This site on a KipI family sensor histidine kinase inhibitor from Alphaproteobacteria mixes oily patches with arginines and glutamates, so a binder has to cover nonpolar surface without stranding charges. Every structure and binding verdict here comes from computation rather than experiment.

Target: MGAEAKPRYLPAGESALVVEFGQTIDPALHDRVLALDAAIAGARFEGVNETVPTYRSLMVHFDPGRWTMQALAEMLDRLETAHSPRAAPKRWRIPACYDPPFGEDLAEAAAILGVREDAIVAAHSGALFRVYMYGFAPGFMYLGGSFGGLPAELQISRRATPRPPAPPGSLLIAGGQALITGVAMPTGWYAIGRTPVKTFERRRERMFFADVGDEIVFEPIDAATFEIMSAAAEAGDLVAREDTLQDSNP

Starting nanobody: DVQLVESGGGSVQAGGSLRLSCAASGKADSLQILGWFRQAPGKEREGVAAGDLMFRLTYYADSVKGRFTVSLDNAENTVYLQMNSLKPEDTALYYCAATPDFPHFPLYSVFYDYWGQGTQVTVSS

Modelled complex:
């Protein structure tokens, strides 16, 4: 699938247009989503109200009194994304505890994959993730590898039977993807750890601390440190850290 | 390289029930949402119901809410549509569809990459 393939412009209801870049979950397709999103923001089209990215598409909400879908599609197809520079993504270091009583499914995942528990932890804490989207539920942060695939030690099929609800801040893996939960929900994914970070917090200036396209590195912490950081997060503090400069030489 | 196979269509009198199933095979572990769409003669294809394979969230068109129920079997990568209190206007070709994405509006067909061949549901007066 070539990087130059034309996107599809697909109506969604009466006031939204979906720009679809491909049919796979691929960081190159997501780069195009982010580039278009940045170009739209820079152009400041009157009557374009909101954009909603997914892994491979951008949904553009518009005022149908100001745009037809065809007119908007033609404008977006001509929009030059190379001249609308996207701000460099931030990299966030997120504390993660893989030790009991957290990581409730870690032993099970290790047994299914035929690896040691510490191999899963090393793969998860050693991976560079990207924030691909926020899901329907507030604070669900959907993650994938920055180059398209997660290490084999994280490649686990979803459960046959969903587990009981995983608490907020659960670090989930399944289906070649990763996720940080925002609310408790039953899931077919495996909870391999917990973060004290709240991905969504109303009391912060930025309710979602990370933007779609930002990078995530998980930093292992012990349970005692988790409890301290969790108390700070419950008080409204952001316990994730923005990394220094990526590769240190811009 | 995902294949969707529908079954369970048929004819029934108004007020009756049918249960559709859709099994996903191939690289189905990557799928996140399975949905049901329908197309009546002379009408546009419309979203009916959808289920999130990972989190058991379900979505229904207003016209079927309370009468249709989605259920999921993650072990078999299968979604079911239980259709109760069927009406003649439910007559349509019913399609199963799937996506590896997480659309915010899962009843819009635009978000679905994989489609089955469809199964006919006919509801007589």
């Amino acid at each position: 699938m070539g990087a130059e393939a034309k996107p599809r412009y697909l109506p969604a209801g009466e006031s939204a247009l979906v720009v679809e870049f491909g049919q796979t979950i691929d960081p190159a397709l997501h780069d195009r989503v982010l580039a278009l999103d940045a170009a739209i923001a820079g152009a400041r089209f009157e009557g374009v109200n909101e954009t909603v990215p997914t892994y491979r598409s951008l949904m553009v909400h518009f005022d149908p009194g100001r745009w037809t879908m065809q007119a908007l599609a033609e404008m977006l197809d001509r929009l030059e994304t190379a001249h609308s520079p996207r701000a460099a993504p931030k990299r966030w270091r997120i504390p993660a505890c893989y030790d009991p009583p957290f990581g409730e499914d870690l032993a099970e995942a290790a047994a299914i994959l035929g690896v040691r528990e510490d191999a899963i932890v090393a793969a998860h804490s050693g991976a560079l993730f990207r924030v691909y989207m926020y899901g329907f539920a507030p604070g669900f942060m959907y993650l994938g590898g920055s180059f398209g695939g997660l290490p084999a030690e994280l490649q686990i099929s979803r459960r046959a039977t969903p587990r009981p609800p995983a608490p907020p801040g659960s670090l989930l893996i399944a289906g070649g993807q990763a996720l940080i939960t925002g609310v408790a929900m039953p899931t077919g994914w495996y909870a391999i750890g917990r973060t004290p970070v709240k991905t969504f917090e109303r009391r912060r200036e930025r309710m979602f601390f990370a933007d779609v396209g930002d990078e995530i590195v998980f930093e292992p912490i012990d349970a005692a440190t988790f409890e301290i950081m969790s108390a700070a997060a419950e008080a409204g503090d952001l316990v994730a850290r923005e990394d220094t400069l990526q590769d240190s030489n811009p | 390289d995902v294949q969707l196979v529908e079954s369970g269509g048929g004819s029934v009198q108004a007020g009756g029930s049918l249960r559709l199933s859709c099994a996903a095979s191939g690289k189905a572990d990557s799928l996140q949402i399975l949905g049901w769409f329908r197309q009546a003669p002379g009408k546009e294809r419309e979203g009916v119901a959808a289920g999130d394979l990972m989190f058991r969230l379900t979505y229904y068109a207003d016209s079927v809410k309370g009468r249709f129920t989605v259920s999921l079997d993650n072990a078999e990568n299968t979604v079911y549509l239980q259709m109760n209190s069927l009406k003649p206007e439910d007559t349509a070709l019913y399609y199963c569809a799937a996506t590896p994405d997480f659309p915010h509006f899962p009843l819009y067909s635009v978000f679905y990459d994989y489609w089955g061949q469809g199964t006919q549901v006919t509801v007589s007066s």

Numbering runs sequentially along each chain, with no antibody scheme. All mutations are in the binder.

## Round 1: L53M, F102R, V110I

With L53M, F102R and V110I, the design underperforms the start in silico. Originally, L53 (CDR2) lies against target R158, while in CDR3, F102 meets target Y55, M133, Y142 and W189, and V110 meets target L10 and V18. The variant has no reliable pose. Putting a charge among aromatics is a plausible cost, though untested alone.

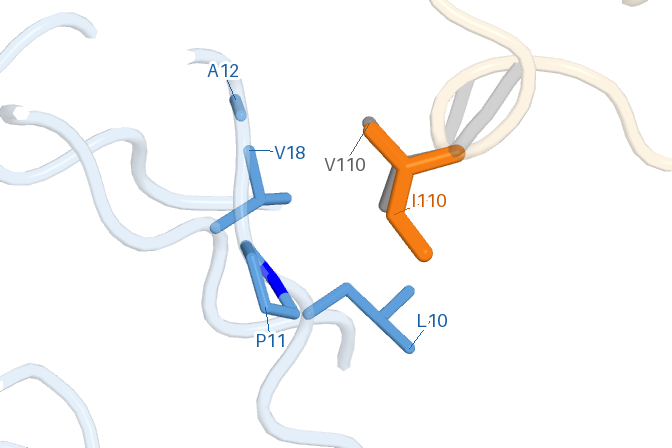
V110I overlaid on the earlier pose near target L10, A12 and V18, with the old side chain gray, the new one orange and target residues blue. In every panel, a dashed line is a polar contact in that particular model; some don't hold up in repeat predictions, and the text doesn't count them.

## Round 2: L57I, Y108F

L57I plus Y108F is expected to give a weaker binder. L57 (CDR2) rests on target M185, and Y108 (CDR3) on target A12, G13 and M59. Moving a branch and removing a hydroxyl look mild, yet the variant cannot be placed confidently, and the contacts don't say why.

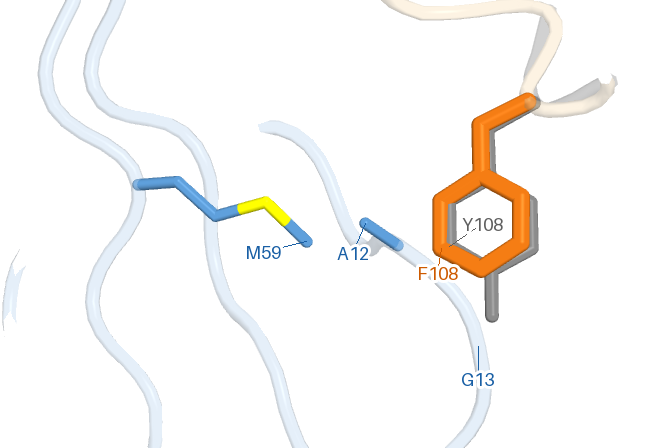
Y108F beside target A12, G13 and M59.

## Round 3: L53I, D113S

Combining L53I and D113S also underperforms in silico. D113 (CDR3) sits near the like-charged target E20 but forms a salt bridge with target R56. Serine would remove both repulsion and attraction. With the pose uncertain and the side chain next to target R158 also changed, blame is unclear.

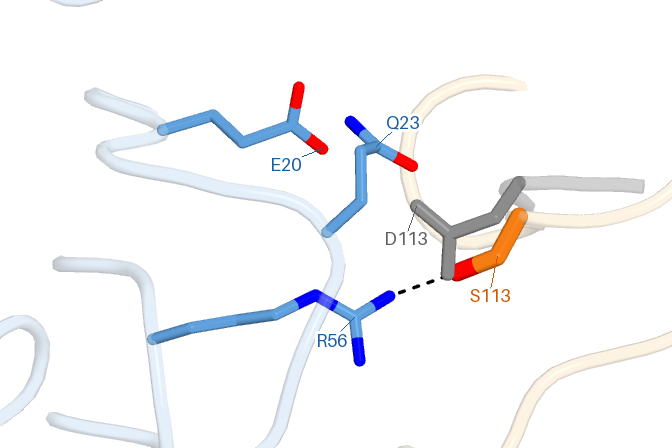
D113S near target E20, Q23 and R56.

## Round 4: L53F

L53F alone is expected to make a weaker binder. A ring could stack on target R158, where leucine sits, but no dependable pose emerges. The start remains the running best.

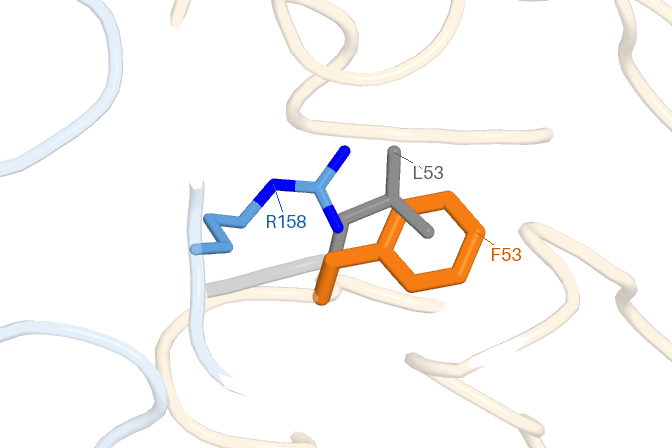
L53F next to target R158.

## Round 5: R56D, H104K

R56D with H104K outperforms the start in silico and becomes the running best. In CDR2, binder residue 56 moves from target P162 to P186. In CDR3, lysine keeps histidine's contact with target V52 and adds G135, but loses the hydrogen bond to the target Y134 backbone. Aspartate may suit the region around target R158 and R159 better than arginine, though neither mutation is isolated.

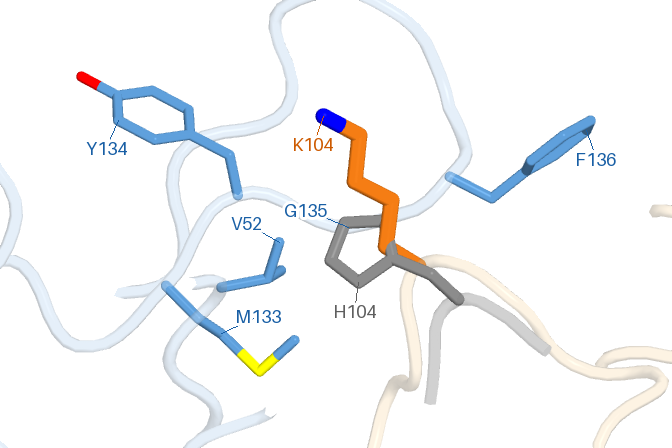
H104K among target V52, Y134, G135 and F136.

## Round 6: D101W, D113L

The D101W and D113L variant is expected to be a much weaker binder. Both CDR3 aspartates form salt bridges with target R56; D101 also hydrogen-bonds to target T54, and D113 to target Q23. No credible pose remains, perhaps because the arginine loses both partners while bulk is added.

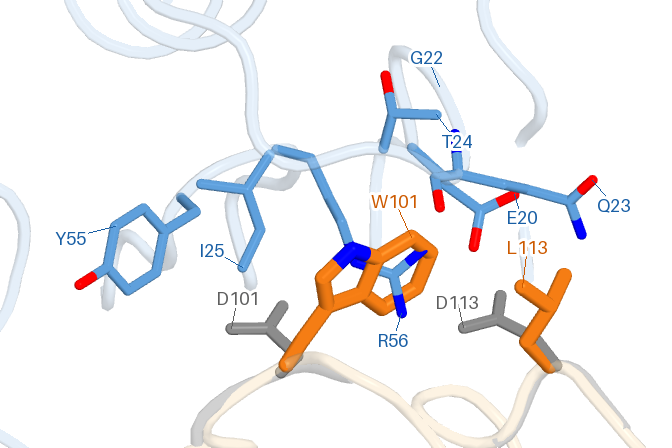
D101W and D113L overlaid on the earlier pose near target E20, Q23 and R56.

## Round 7: F55L, Y59F, Y108M

Together, F55L, Y59F and Y108M underperform in silico. Binder F55 (CDR2) spans target F140, L172, L179, M185, T187 and W189, of which leucine keeps only F140 and M185. Binder F59 still touches target F136, and M108 still meets target A12 and M59. Packing thins, but any of the three could be responsible.

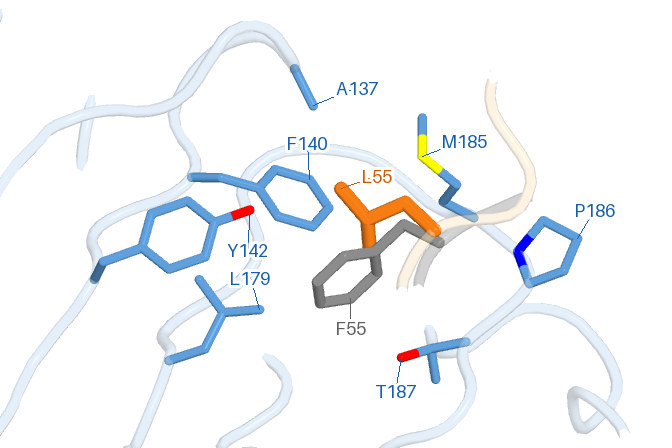
F55L facing target F140, L179, M185 and T187.

## Round 8: K104H, F111I

A weaker binder is expected from K104H with F111I. Histidine keeps target V52 but loses G135. F111 (CDR3) lies against target V18 and M59, its backbone hydrogen-bonded to target R56, whereas isoleucine only grazes that arginine. The shorter side chain may leave this surface uncovered.

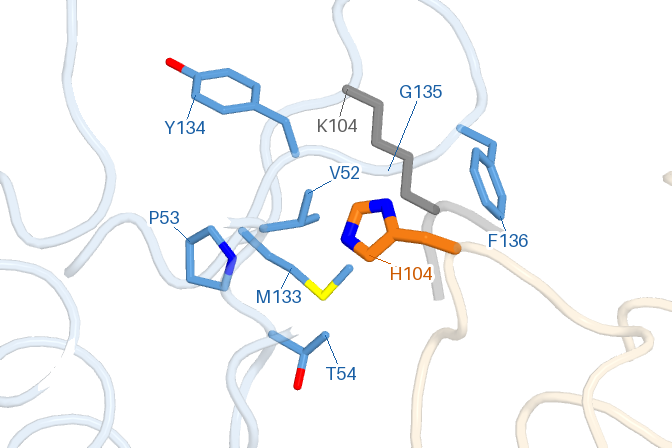
K104H near target V52, Y134 and G135.

## Round 9: D56R, T58L, K104H

D56R, T58L and K104H underperform the running best in silico. The two reversions restore the contact with target P162 and the bond to the target Y134 backbone, while binder M54 loses its backbone bond to target T187. Binder position 58 (CDR2) has no lasting contact either way, so the result seems to support the round 5 pair.

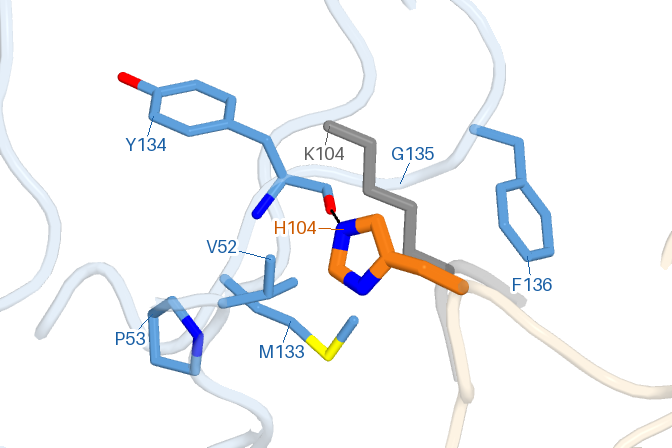
K104H alongside target V52, Y134 and G135.

## Round 10: M54F, F102P

M54F plus F102P is expected to be a stronger binder and is carried forward. In CDR2, phenylalanine retains methionine's packing on target R158 and W189 and its backbone bonds to target T187 and G188, and adds A174. Proline keeps target Y55, M133 and Y142 but releases W189. Fuller packing or a stiffer CDR3 may offset the loss of hydrogen bonds to target T54 and R56.

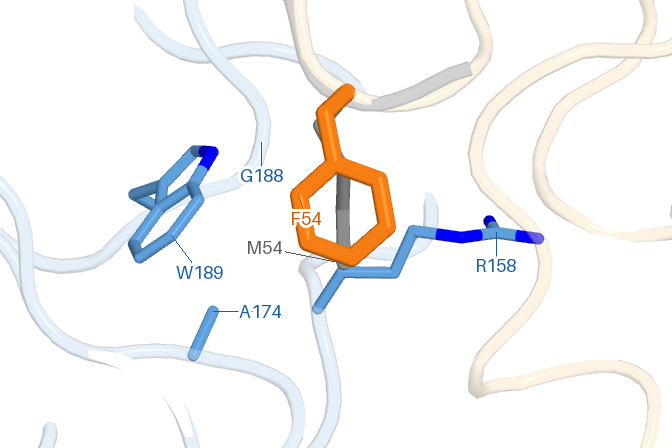
M54F among target R158, A174, G188 and W189.

## Round 11: F55Y, D113L

F55Y with D113L underperforms badly in silico. Tyrosine would bring a hydroxyl into the mostly nonpolar patch of target F140, M185, T187 and W189, and leucine cannot form a salt bridge with target R56. Either could explain why the pose becomes unreliable.

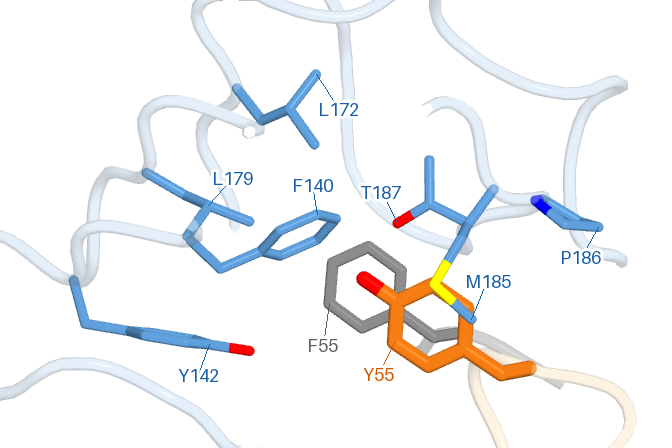
F55Y facing target F140, M185 and T187.

## Round 12: Q32R, D56E, T99D

Q32R, D56E and T99D yield what is expected to be a far weaker binder. Beforehand, Q32 (CDR1) only brushes target Y142, T99 (CDR3) brushes target R56, and binder D56 has no persistent partner. New charges at the interface could be costly to shield from water, but without a trustworthy pose that is a guess.

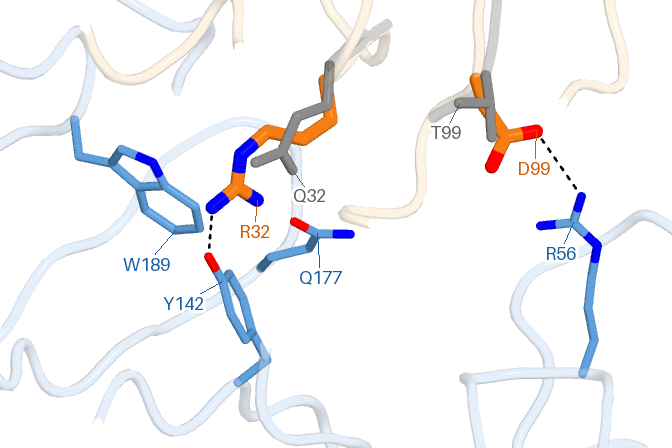
Q32R and T99D near target R56, Y142 and Q177.

## Round 13: F55L

On its own, F55L outperforms in silico and becomes the running best. Leucine keeps target F140, M185 and W189 and gives up T187. Binder Q32 gains a hydrogen bond to target Q177, and P103 a backbone bond with target F136. Unlike in round 7, binder residue 54 is now phenylalanine, and a smaller neighbor may let it settle, although the companion mutations differ too.

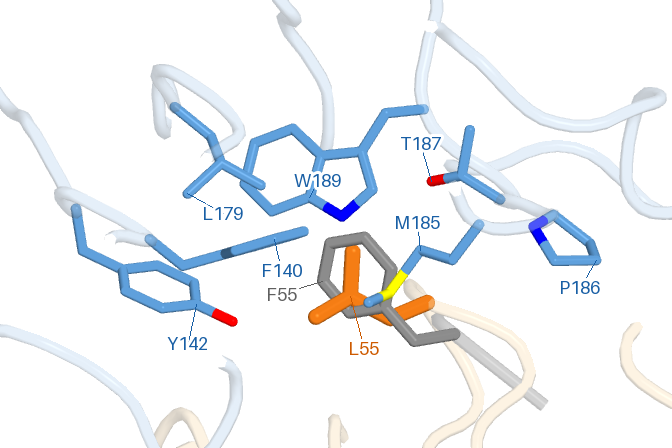
F55L against target F140, M185 and W189.

## Round 14: D29S, L53F

D29S with L53F performs about level with the running best in silico and is not kept. D29 (CDR1) hardly reaches target R158, whereas S29 bonds to it through the backbone, as do binder A28 and L31. F53 lies against that arginine just as leucine does, so the ring is tolerated here, unlike in round 4.

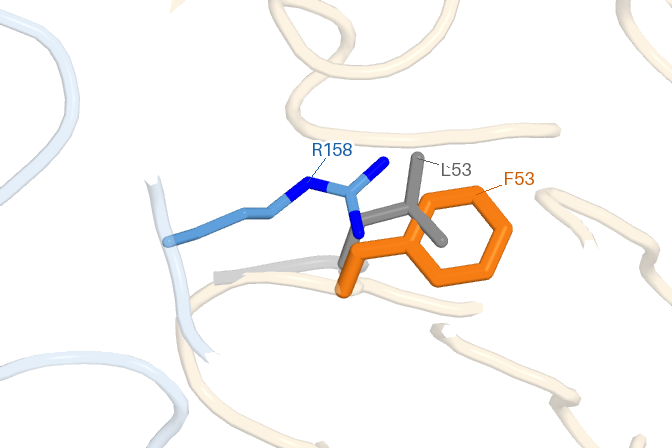
L53F against target R158.

## Round 15: D29S, D101I

D29S and D101I leave predicted binding essentially unchanged, so the running best stands. The CDR1 backbone bonds to target R158 appear again. Isoleucine trades the salt bridge with target R56 for packing on target Q23, T24, I25, Y55 and R56, while binder P103 loses its bond with target F136. Gains and losses may cancel.

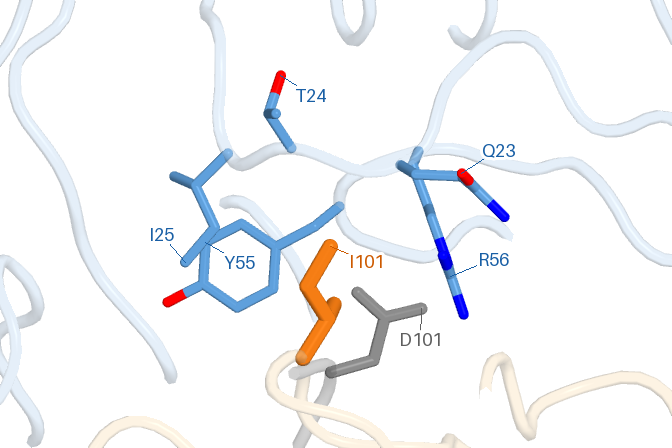
I101, from D101I, among target Q23, T24, I25, Y55 and R56.

## Round 16: D29S, D101I, F111Y

D29S, D101I and F111Y together are expected to make a stronger binder, and all are kept. S29 again bonds to target R158, and I101 covers target Q23, T24, Y55 and R56. Tyrosine retains target M59, swaps V18 for T54, and adds a backbone bond to target R56. Only F111Y separates this from round 15, so it earns the credit in this background, perhaps because a more polar ring suits the threonine's surroundings.

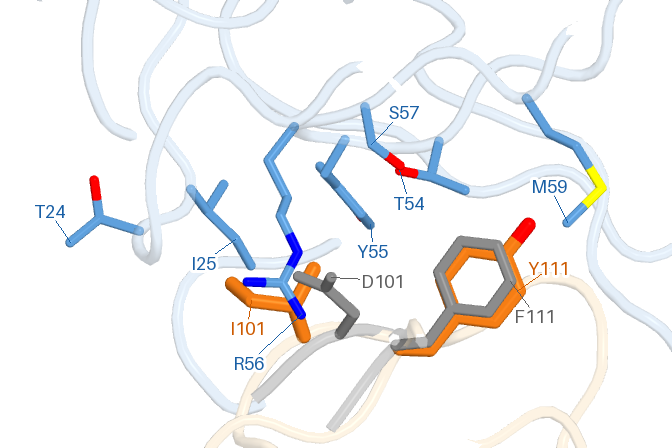
D101I and F111Y around target T24, T54, R56 and M59.

## What the target wants

The round 16 design is the overall best, with a confidently modelled interface, and it far outperforms the start in silico.

Final sequence: DVQLVESGGGSVQAGGSLRLSCAASGKASSLQILGWFRQAPGKEREGVAAGDLFLDLTYYADSVKGRFTVSLDNAENTVYLQMNSLKPEDTALYYCAATPIPPKFPLYSVYYDYWGQGTQVTVSS

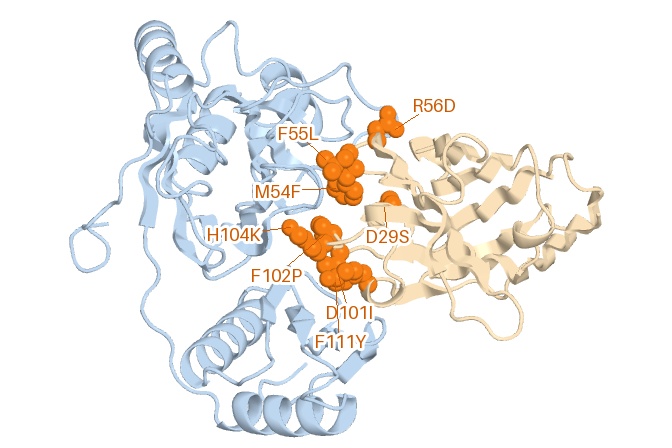
The final complex, with the target pale blue, the binder pale orange and side chains that differ from the start as orange spheres.

The predictions favor nonpolar CDR2 side chains: F54 against target R158, A174 and W189, with the smaller L55 beside it and L57 on target M185. Target R158 takes hydrogen bonds from the CDR1 backbone and framework N74 and N77. Binder D56 and K104 are favored as a pair.

In CDR3, they favor compact I101 and P102 on target Y55, aromatic Y111 on target T54 and M59, and small, nonpolar V110 on target L10 and V18. Acidic D113 pairs with target R56, and every variant replacing it underperforms, though always alongside another mutation.

The predictions discourage stripping both aspartates from target R56, adding charge at binder positions 32, 99 or 102, and placing tyrosine at binder position 55. All those warnings come from combined mutations, and F55L shows that a verdict can change with context.